The target is a BsuBI/PstI family type II restriction endonuclease from Nostocaceae, or possibly one domain of it: MIEGELKTFSPGGQNVLIEKIINEFAQRFTPEGRLIYIGDTDEKFAHFNELALQDLGVTVDSHGKMPDVIIHYLKNNWLVLIEAVTSHGPINPKRKKELQSLFAEIKIPLVMVTAFLSRKAMVEYLADIAWETDVWIAEDATHLIHFNGEYLLQTYKL

The starting binder is a nanobody: QVQLVESGGGLVQPGGSLRLSCAASGIISSLSNMGWYRQAPGKQRELVARSSFLGITEYADSVKGRFTISRDNDKSTVYLQMNSLKPEDTAVYYCNIAELNFESGKWPDSWGQGTQVTVSS

Computed backbone of the complex, before any changes:
Amino acid sequence: MIEGELKTFSPGGQNVLIEKIINEFAQRFTPEGRLIYIGDTDEKFAHFNELALQDLGVTVDSHGKMPDVIIHYLKNNWLVLIEAVTSHGPINPKRKKELQSLFAEIKIPLVMVTAFLSRKAMVEYLADIAWETDVWIAEDATHLIHFNGEYLLQTYKL
Amino acid sequence: QVQLVESGGGLVQPGGSLRLSCAASGIISSLSNMGWYRQAPGKQRELVARSSFLGITEYADSVKGRFTISRDNDKSTVYLQMNSLKPEDTAVYYCNIAELNFESGKWPDSWGQGTQVTVSS
Repeated sequence: MIEGELKTFSPGGQNVLIEKIINEFAQRFTPEGRLIYIGDTDEKFAHFNELALQDLGVTVDSHGKMPDVIIHYLKNNWLVLIEAVTSHGPINPKRKKELQSLFAEIKIPLVMVTAFLSRKAMVEYLADIAWETDVWIAEDATHLIHFNGEYLLQTYKL
Repeated sequence: QVQLVESGGGLVQPGGSLRLSCAASGIISSLSNMGWYRQAPGKQRELVARSSFLGITEYADSVKGRFTISRDNDKSTVYLQMNSLKPEDTAVYYCNIAELNFESGKWPDSWGQGTQVTVSS
């Protein structure tokens, strides 16, 4: 196999990851959060997305690309922006700036997460992941990988 | 909650086919999980087939390759095509639809009253 060739998931791979985000990530890390947006190439969620964004006061920029999932975490009042990486890249520094610009008029703090099905999938993009974002691995659903290098050199409790 | 009405059950010979339908009393949003369950006398209700809001399907091992779940969102209807029926498929079949409640973030569900499927020679 030629080095550098990217493997793609089966046609349903992104949908599987999006369902795991909603059913596992959201329940664990944003309990009782509200689903605001689901990206969908078939536009079958367009009416839902429009109403949820309007209720939140978000104006959709026709020139900006929405993330794959948006959750409003009510307890902390965070807007959690999630990319489901199966066939396109993670939240890299350029994408982080794009997302900040897309939501610049919202007074809700942004939290940015890149989701992968596996650590193996994440490793293919490791160099691209932006600092000050989080990574969630669906096969290791109970943990987050924090891309923030401060305050973490210490022992783990046994 | 919507009201669900199953139809299409009946008596059929082994090897035969039936198509179950589940009609909802109102419009079912695309953000809905749909499924078919069955309960034979003296047994617990078991999953037969499930279709998630993202189109991911799941089947009980005993029906894989013989049964197909499908949905028609325009008609607010979910279907179960049952082929190569066996006597052990005899049960009351129930439709289940769970819609996302936007305000709560939960998936409250509704159940139909069931339709009898009997497979006997």

The site spans a target helix bearing Asn15, Glu19 and Ile22, a strand bearing Leu35, and an oily patch at Phe45 and Phe48. Both chains are numbered sequentially, without an antibody numbering scheme. All structures and outcomes here come from computer prediction, not laboratory measurement. Each trial makes its swaps in the template, the best nanobody so far.

What does p.Leu31Tyr do in CDR1? The binder's Leu31 rests against target Phe45 and Phe48. The swap is predicted to be damaging and is dropped. The model finds no reliable pose, so the reason is a guess: tyrosine's polar hydroxyl may sit poorly in this oily patch.

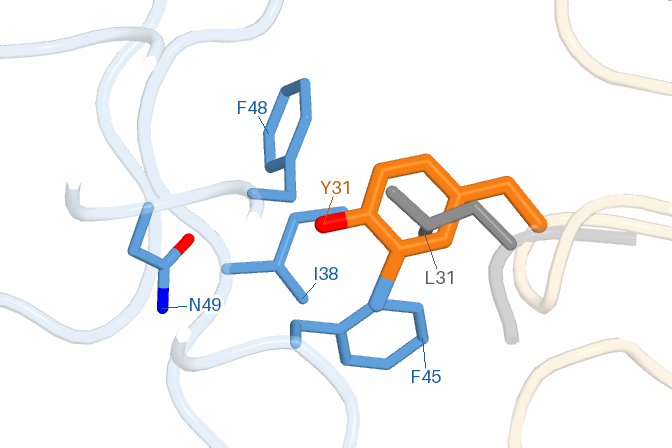
Close-up of p.Leu31Tyr near target Phe45 and Phe48, with the old side chain gray, the new one orange and target residues blue. Throughout, dashed lines are the polar contacts of just the one model drawn; the text goes by what most predictions agree on, which may be fewer bonds.

How do p.Ile56Leu and p.Gly105Leu fare together? In CDR2, Ile56 lies against target Val16 and Glu19, while Gly105 in CDR3 grazes target Gly33. The pair is expected to enhance affinity greatly, and both swaps enter the template. Leu56 additionally reaches target Asn15. Leu105 settles on target Gly33, Leu35 and Ile71, and its backbone hydrogen-bonds to Gln27. As the pose shifts, the binder's Phe102 forms a backbone-to-backbone hydrogen bond with target Leu35, and its Trp107 bonds to target Asn23, though some packing on target Phe45 and Ala52 is lost. Covering oily surface may anchor CDR3, but neither swap can be credited alone.

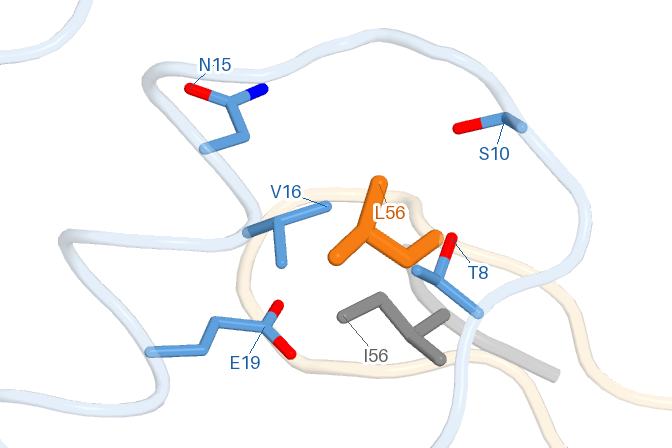
Close-up of p.Ile56Leu with target Asn15, Val16 and Glu19.

What follows from p.Trp107Asn? This CDR3 tryptophan hydrogen-bonds to target Asn23. The variant is far less likely to bind, by the model, and is discarded. No dependable pose emerges. Asparagine can also donate hydrogen bonds, so the indole's reach or bulk probably matters.

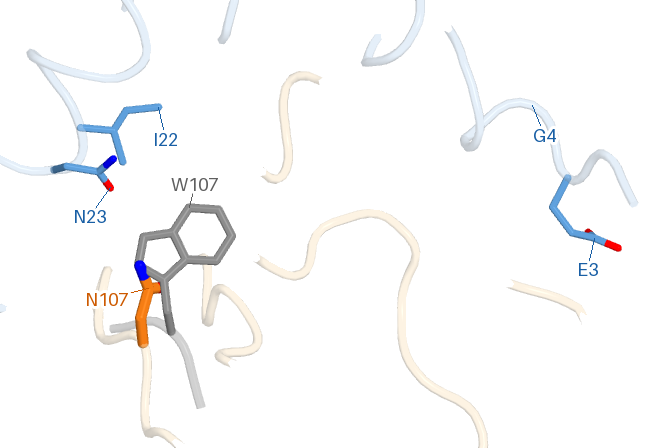
Close-up of p.Trp107Asn with target Ile22 and Asn23.

What about p.Leu31Gly with p.Ser104Arg? Leu31 contacts target Phe45 and Phe48, and Ser104 in CDR3 skims target Glu32 and Gly33. The pair is predicted to be tolerated, without displacing the template. Gly31 only brushes target Phe45, and Arg104 stays as marginal as the serine. In a shifted pose, the binder's Phe53 and Phe102 both meet target Phe45, and the Phe53 backbone bonds to target Lys44, perhaps compensating for the missing leucine.

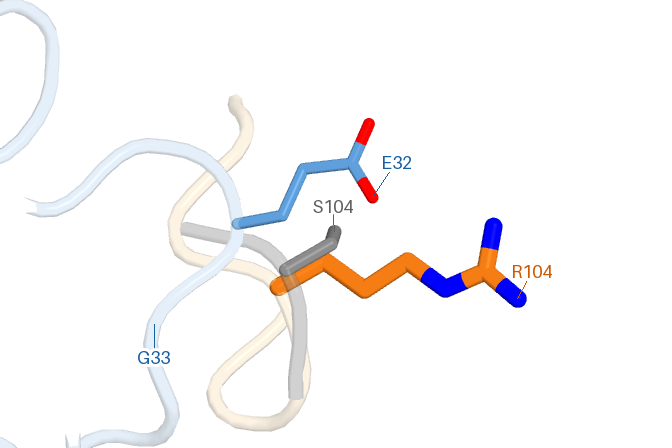
Close-up of p.Ser104Arg with target Glu32 and Gly33.

How does p.Leu31Phe combine with p.Leu100Ile? Leu31 lies on the target's Phe45 and Phe48, while Leu100 in CDR3 lightly touches target Ile22 and Leu35. The swaps are predicted to be harmless but bring no gain, so neither is kept. Phe31 retains only target Phe45, Ile100 grazes only target Ile22, and the binder's Leu54 loses a backbone bond to target Glu19. A ring evidently can fit at position 31, which hints that tyrosine's trouble is its hydroxyl, although that trial used an earlier template.

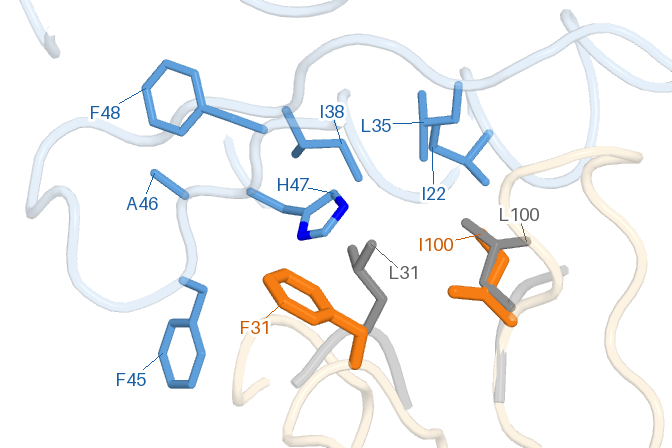
Close-up of p.Leu31Phe and p.Leu100Ile with target Ile22, Leu35, Phe45 and Phe48.

Does p.Ser104Thr make a difference? The binder's serine has only glancing contact with target Glu32 and Gly33. Predicted affinity is essentially unchanged, and the template stays. Threonine touches the same residues just as faintly, so its extra methyl probably has little to press against.

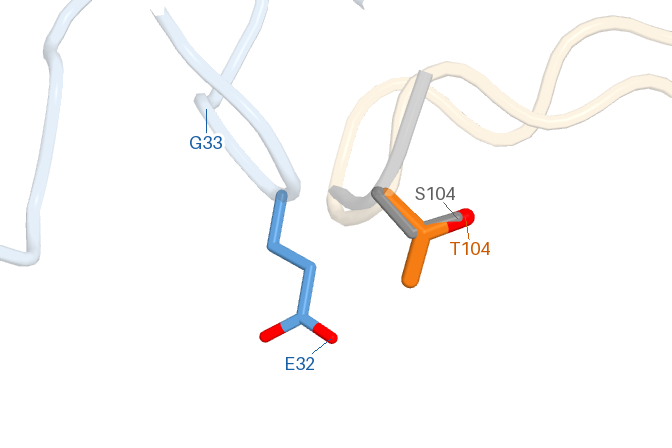
Close-up of p.Ser104Thr with target Glu32 and Gly33.

What happens with p.Leu31Trp and p.Trp107Lys? Leu31 sits on target Phe45 and Phe48, and Trp107 bonds to target Asn23. The calculation strongly disfavors the pair, which is set aside. No trustworthy pose results. Losing Trp107 may be explanation enough, given the asparagine trial, so tryptophan at 31 cannot be judged separately.

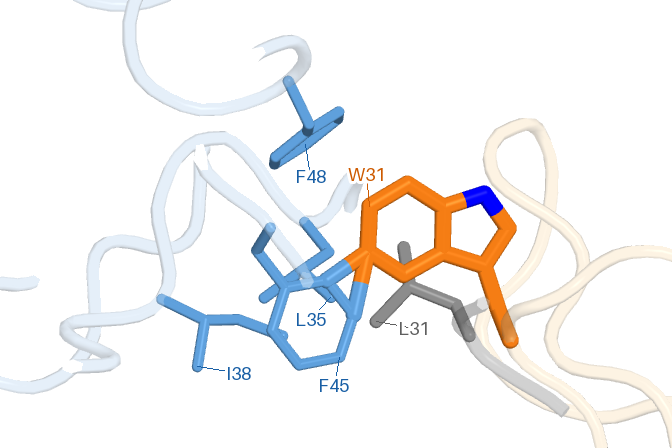
Close-up of p.Leu31Trp with target Leu35, Phe45 and Phe48.

How do p.Asn33Leu in CDR1 and p.Gly55Asn in CDR2 behave? Neither original residue touches the target consistently. Together the swaps are predicted to be highly damaging, and both are dropped. The model cannot place the variant with confidence, and contacts offer no explanation. Either residue might help shape its loop, glycine by allowing unusual backbone angles.

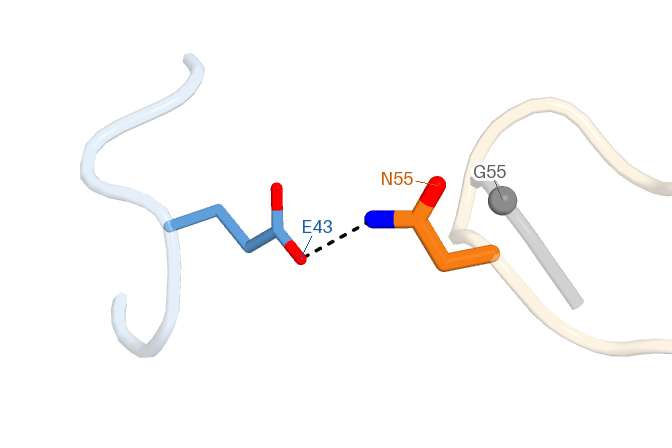
Close-up of p.Gly55Asn with target Glu43.

What comes of p.Ser52Arg with p.Tyr59Asn, both in CDR2? Ser52 hydrogen-bonds to target Glu19, whereas Tyr59 has no lasting contact. These swaps are expected to reduce affinity and are not kept. Arg52 forms a salt bridge with target Glu19, and Asn59 stays off the interface. The pose moves: the binder's Leu54 loses its hold on target Glu19, and its Leu31 leaves target Phe45 for Ile38 and His47. The long arginine may crowd out its neighbor, though the swap at 59 could also contribute.

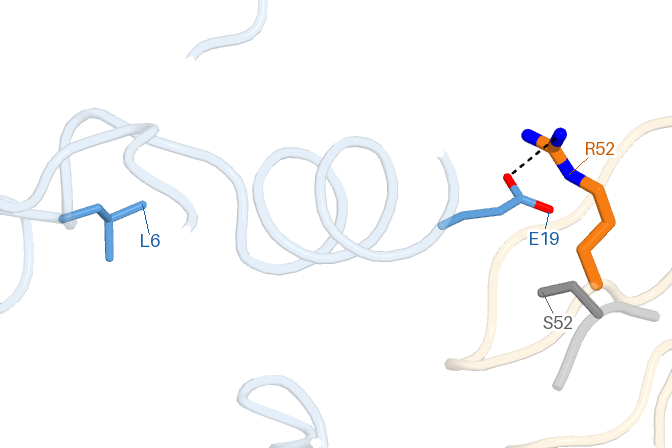
Close-up of p.Ser52Arg with target Leu6 and Glu19.

What is the effect of p.Ser30Gly? This CDR1 serine just brushes target Lys44 and Phe45. The swap is predicted to be helpful and joins the template. Gly30 grazes only target Phe45, the pose shifts, and the binder's Leu54 comes away from that same ring. The contacts do not explain the gain; a more flexible loop may simply settle better.

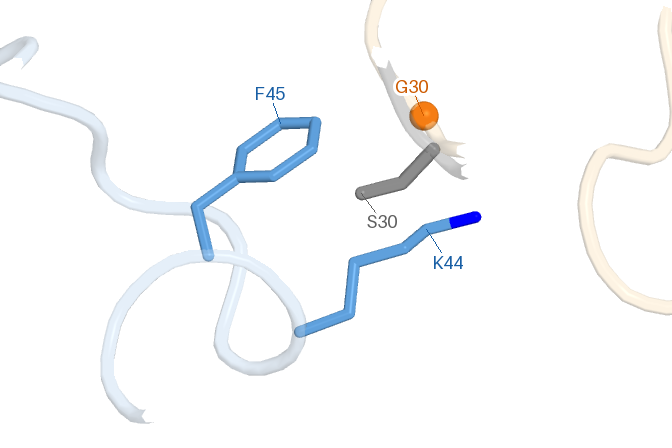
Close-up of p.Ser30Gly with target Lys44 and Phe45.

How does the model treat p.Ser52Thr with p.Ser104Asp? Ser52 bonds to target Glu19, and Ser104 skirts target Glu32 and Gly33. The pair is predicted to be advantageous, and both swaps are carried forward. Thr52 preserves the hydrogen bond, and its branched side chain may steady the loop. Asp104 now lies against target Glu32, a meeting of like charges that does not readily explain a gain. The trial cannot tell which swap is responsible.

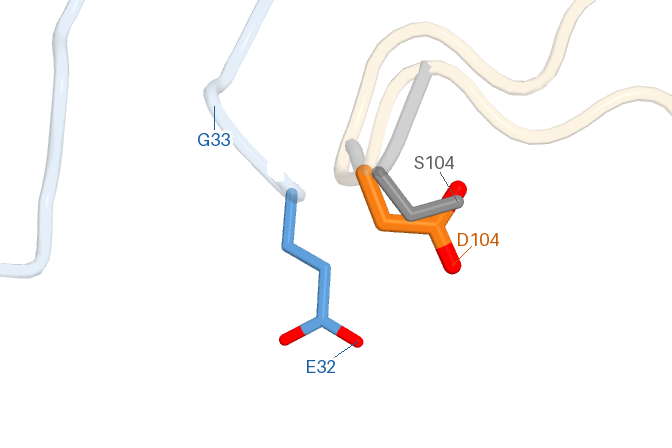
Close-up of p.Ser104Asp with target Glu32 and Gly33.

What do p.Phe53Lys and p.Thr57Leu do in CDR2? Phe53 leans on target Glu19 and Ile22, while Thr57 makes no steady contact. By the model, this variant is much less likely to bind, and the template stands. There is no reliable pose to inspect. Lysine could in principle pair with the glutamate, but it probably cannot replace a flat, oily ring against the helix, and the part played by Leu57 is unknown.

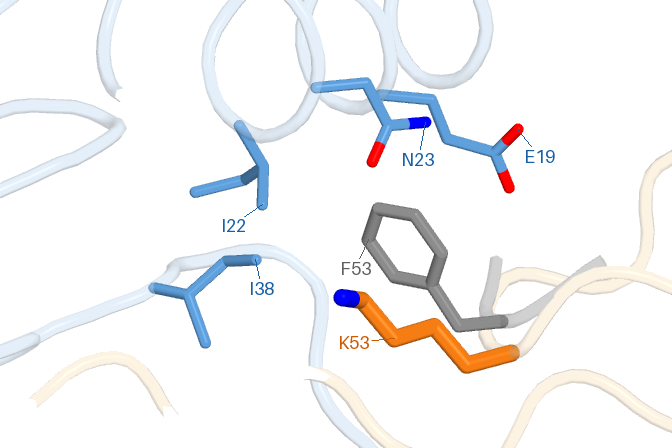
Close-up of p.Phe53Lys, laid onto the template's pose, with target Glu19 and Ile22.

Where do p.Leu54Tyr and p.Phe102Ile lead? Leu54 nestles against target Asn15, Ile18 and Glu19, its backbone bonding to Asn15 and Glu19. Phe102 covers target Leu35 and Phe48 and pairs with the Leu35 backbone. The combination is disfavored by the calculation and left behind. Tyr54 keeps the leucine's contacts, extends to target Ile38, Gly39, Asp40 and Phe45, and hydrogen-bonds to the Gly39 and Asp40 backbone. Ile102 keeps its backbone bond but trades target Phe48 for Asn49. Losing that aromatic pairing may outweigh the added contacts, or the tyrosine may itself fit poorly.

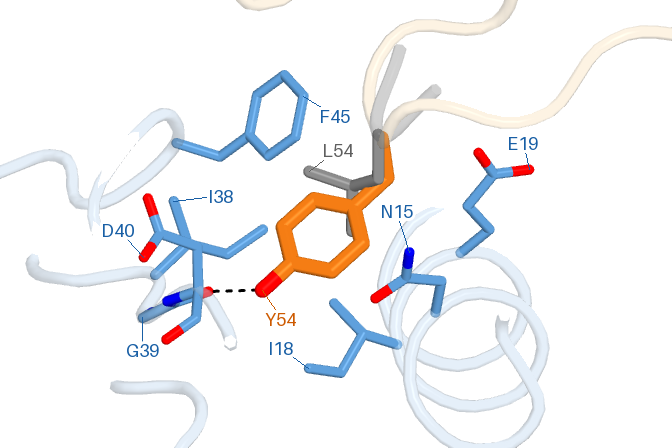
Close-up of p.Leu54Tyr with target Asn15, Ile18, Glu19, Gly39, Asp40 and Phe45.

What about p.Thr57Gln alongside p.Leu105Met? Thr57 stays clear of the target, while Leu105 rests on target Gly33 and Ile71 and bonds through its backbone to Gln27. The swaps are predicted to be tolerated, with no advantage, and are not adopted. Gln57 also stays clear. Met105 keeps the leucine's contacts and adds target Ile22, Ala26 and Leu35, suggesting that either oily side chain serves here.

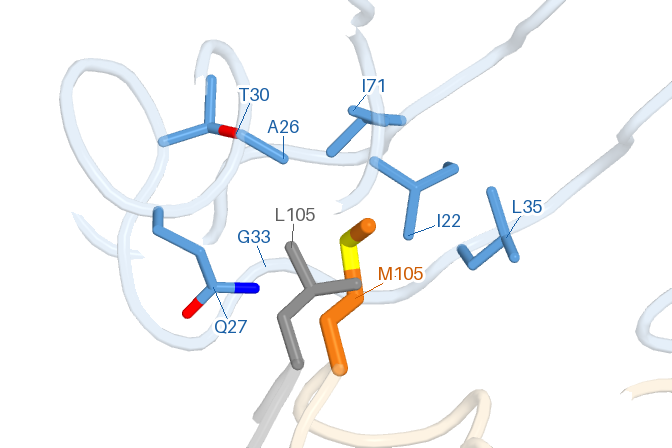
Close-up of p.Leu105Met with target Ala26, Gln27, Gly33, Leu35 and Ile71.

How does p.Ser29Ile fare with p.Phe53Tyr? Ser29 in CDR1 has no consistent contact, and Phe53 lies on target Glu19 and Ile22. The pair is expected to reduce affinity sharply and is rejected. Ile29 remains off the target. Tyr53 keeps the ring's packing and adds hydrogen bonds to target Asn23 and the Glu19 backbone, so the contacts do not account for the loss. Burying a hydroxyl may cost more than those bonds repay, or Ile29 may disturb CDR1.

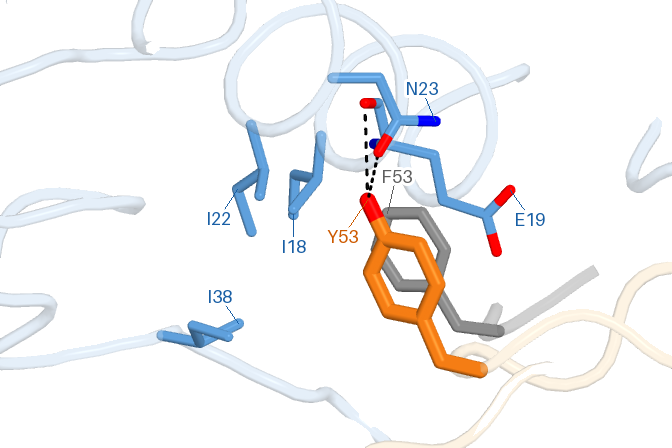
Close-up of p.Phe53Tyr with target Glu19, Ile22 and Asn23.

What results from p.Leu54Lys with p.Leu56Lys? Leu54 fits against target Asn15, Ile18 and Glu19, and Leu56 against target Val16 and Glu19. The swaps are predicted to be very harmful and are discarded. The model gives no dependable pose. Despite the nearby glutamate, this helix face probably suits oily side chains better than charged ones.

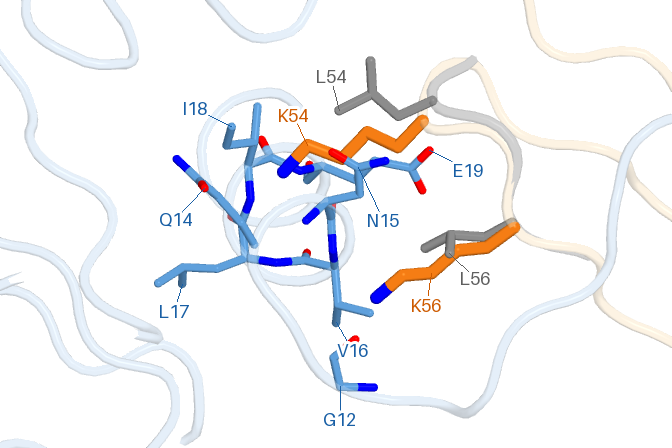
Close-up of p.Leu54Lys and p.Leu56Lys, laid onto the template's pose, with target Asn15, Val16, Ile18 and Glu19.

The best design overall carries p.Ser30Gly, p.Ser52Thr, p.Ile56Leu, p.Ser104Asp and p.Gly105Leu. It has a confidently modelled interface and is far more likely to bind than the starting nanobody, by the model. Its sequence is: QVQLVESGGGLVQPGGSLRLSCAASGIISGLSNMGWYRQAPGKQRELVARSTFLGLTEYADSVKGRFTISRDNDKSTVYLQMNSLKPEDTAVYYCNIAELNFEDLKWPDSWGQGTQVTVSS

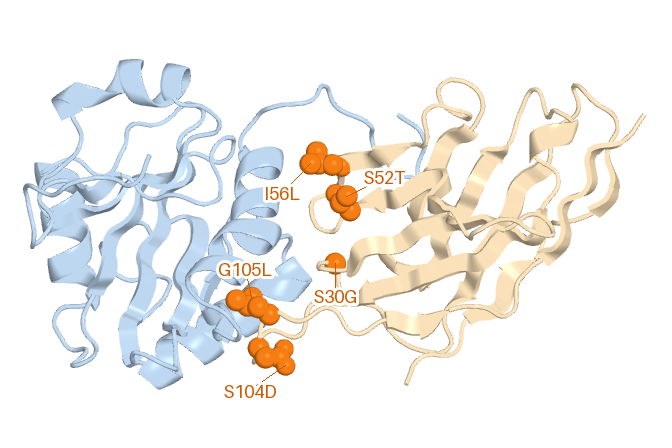
The whole final complex, with the target pale blue, the binder pale orange and side chains that differ from the start as orange spheres.

Against the target's helix, the predictions favor a small hydroxyl residue at binder position 52 to bond with target Glu19, followed by oily Phe53, Leu54 and Leu56. In CDR3 they favor Phe102 on target Leu35 and Phe48, leucine or methionine at 105 against target Gly33 and Ile71, and Trp107 bonding to target Asn23. The binder's Glu103 and Lys106 form modelled salt bridges with target Arg34 and Glu32, respectively, though neither position is varied. Glycine is favored at binder position 30, while 104 accepts varied polar residues and 31 accepts leucine, phenylalanine or glycine.

The predictions argue against replacing the binder's Trp107 or placing tyrosine at 31. With less certainty, because those swaps come in pairs, they also discourage long positive side chains at 52, 53, 54 and 56, tyrosine at 53 or 54, and changes to Asn33 or Gly55. Added hydrogen bonds or salt bridges do not by themselves make a design more favored at this site.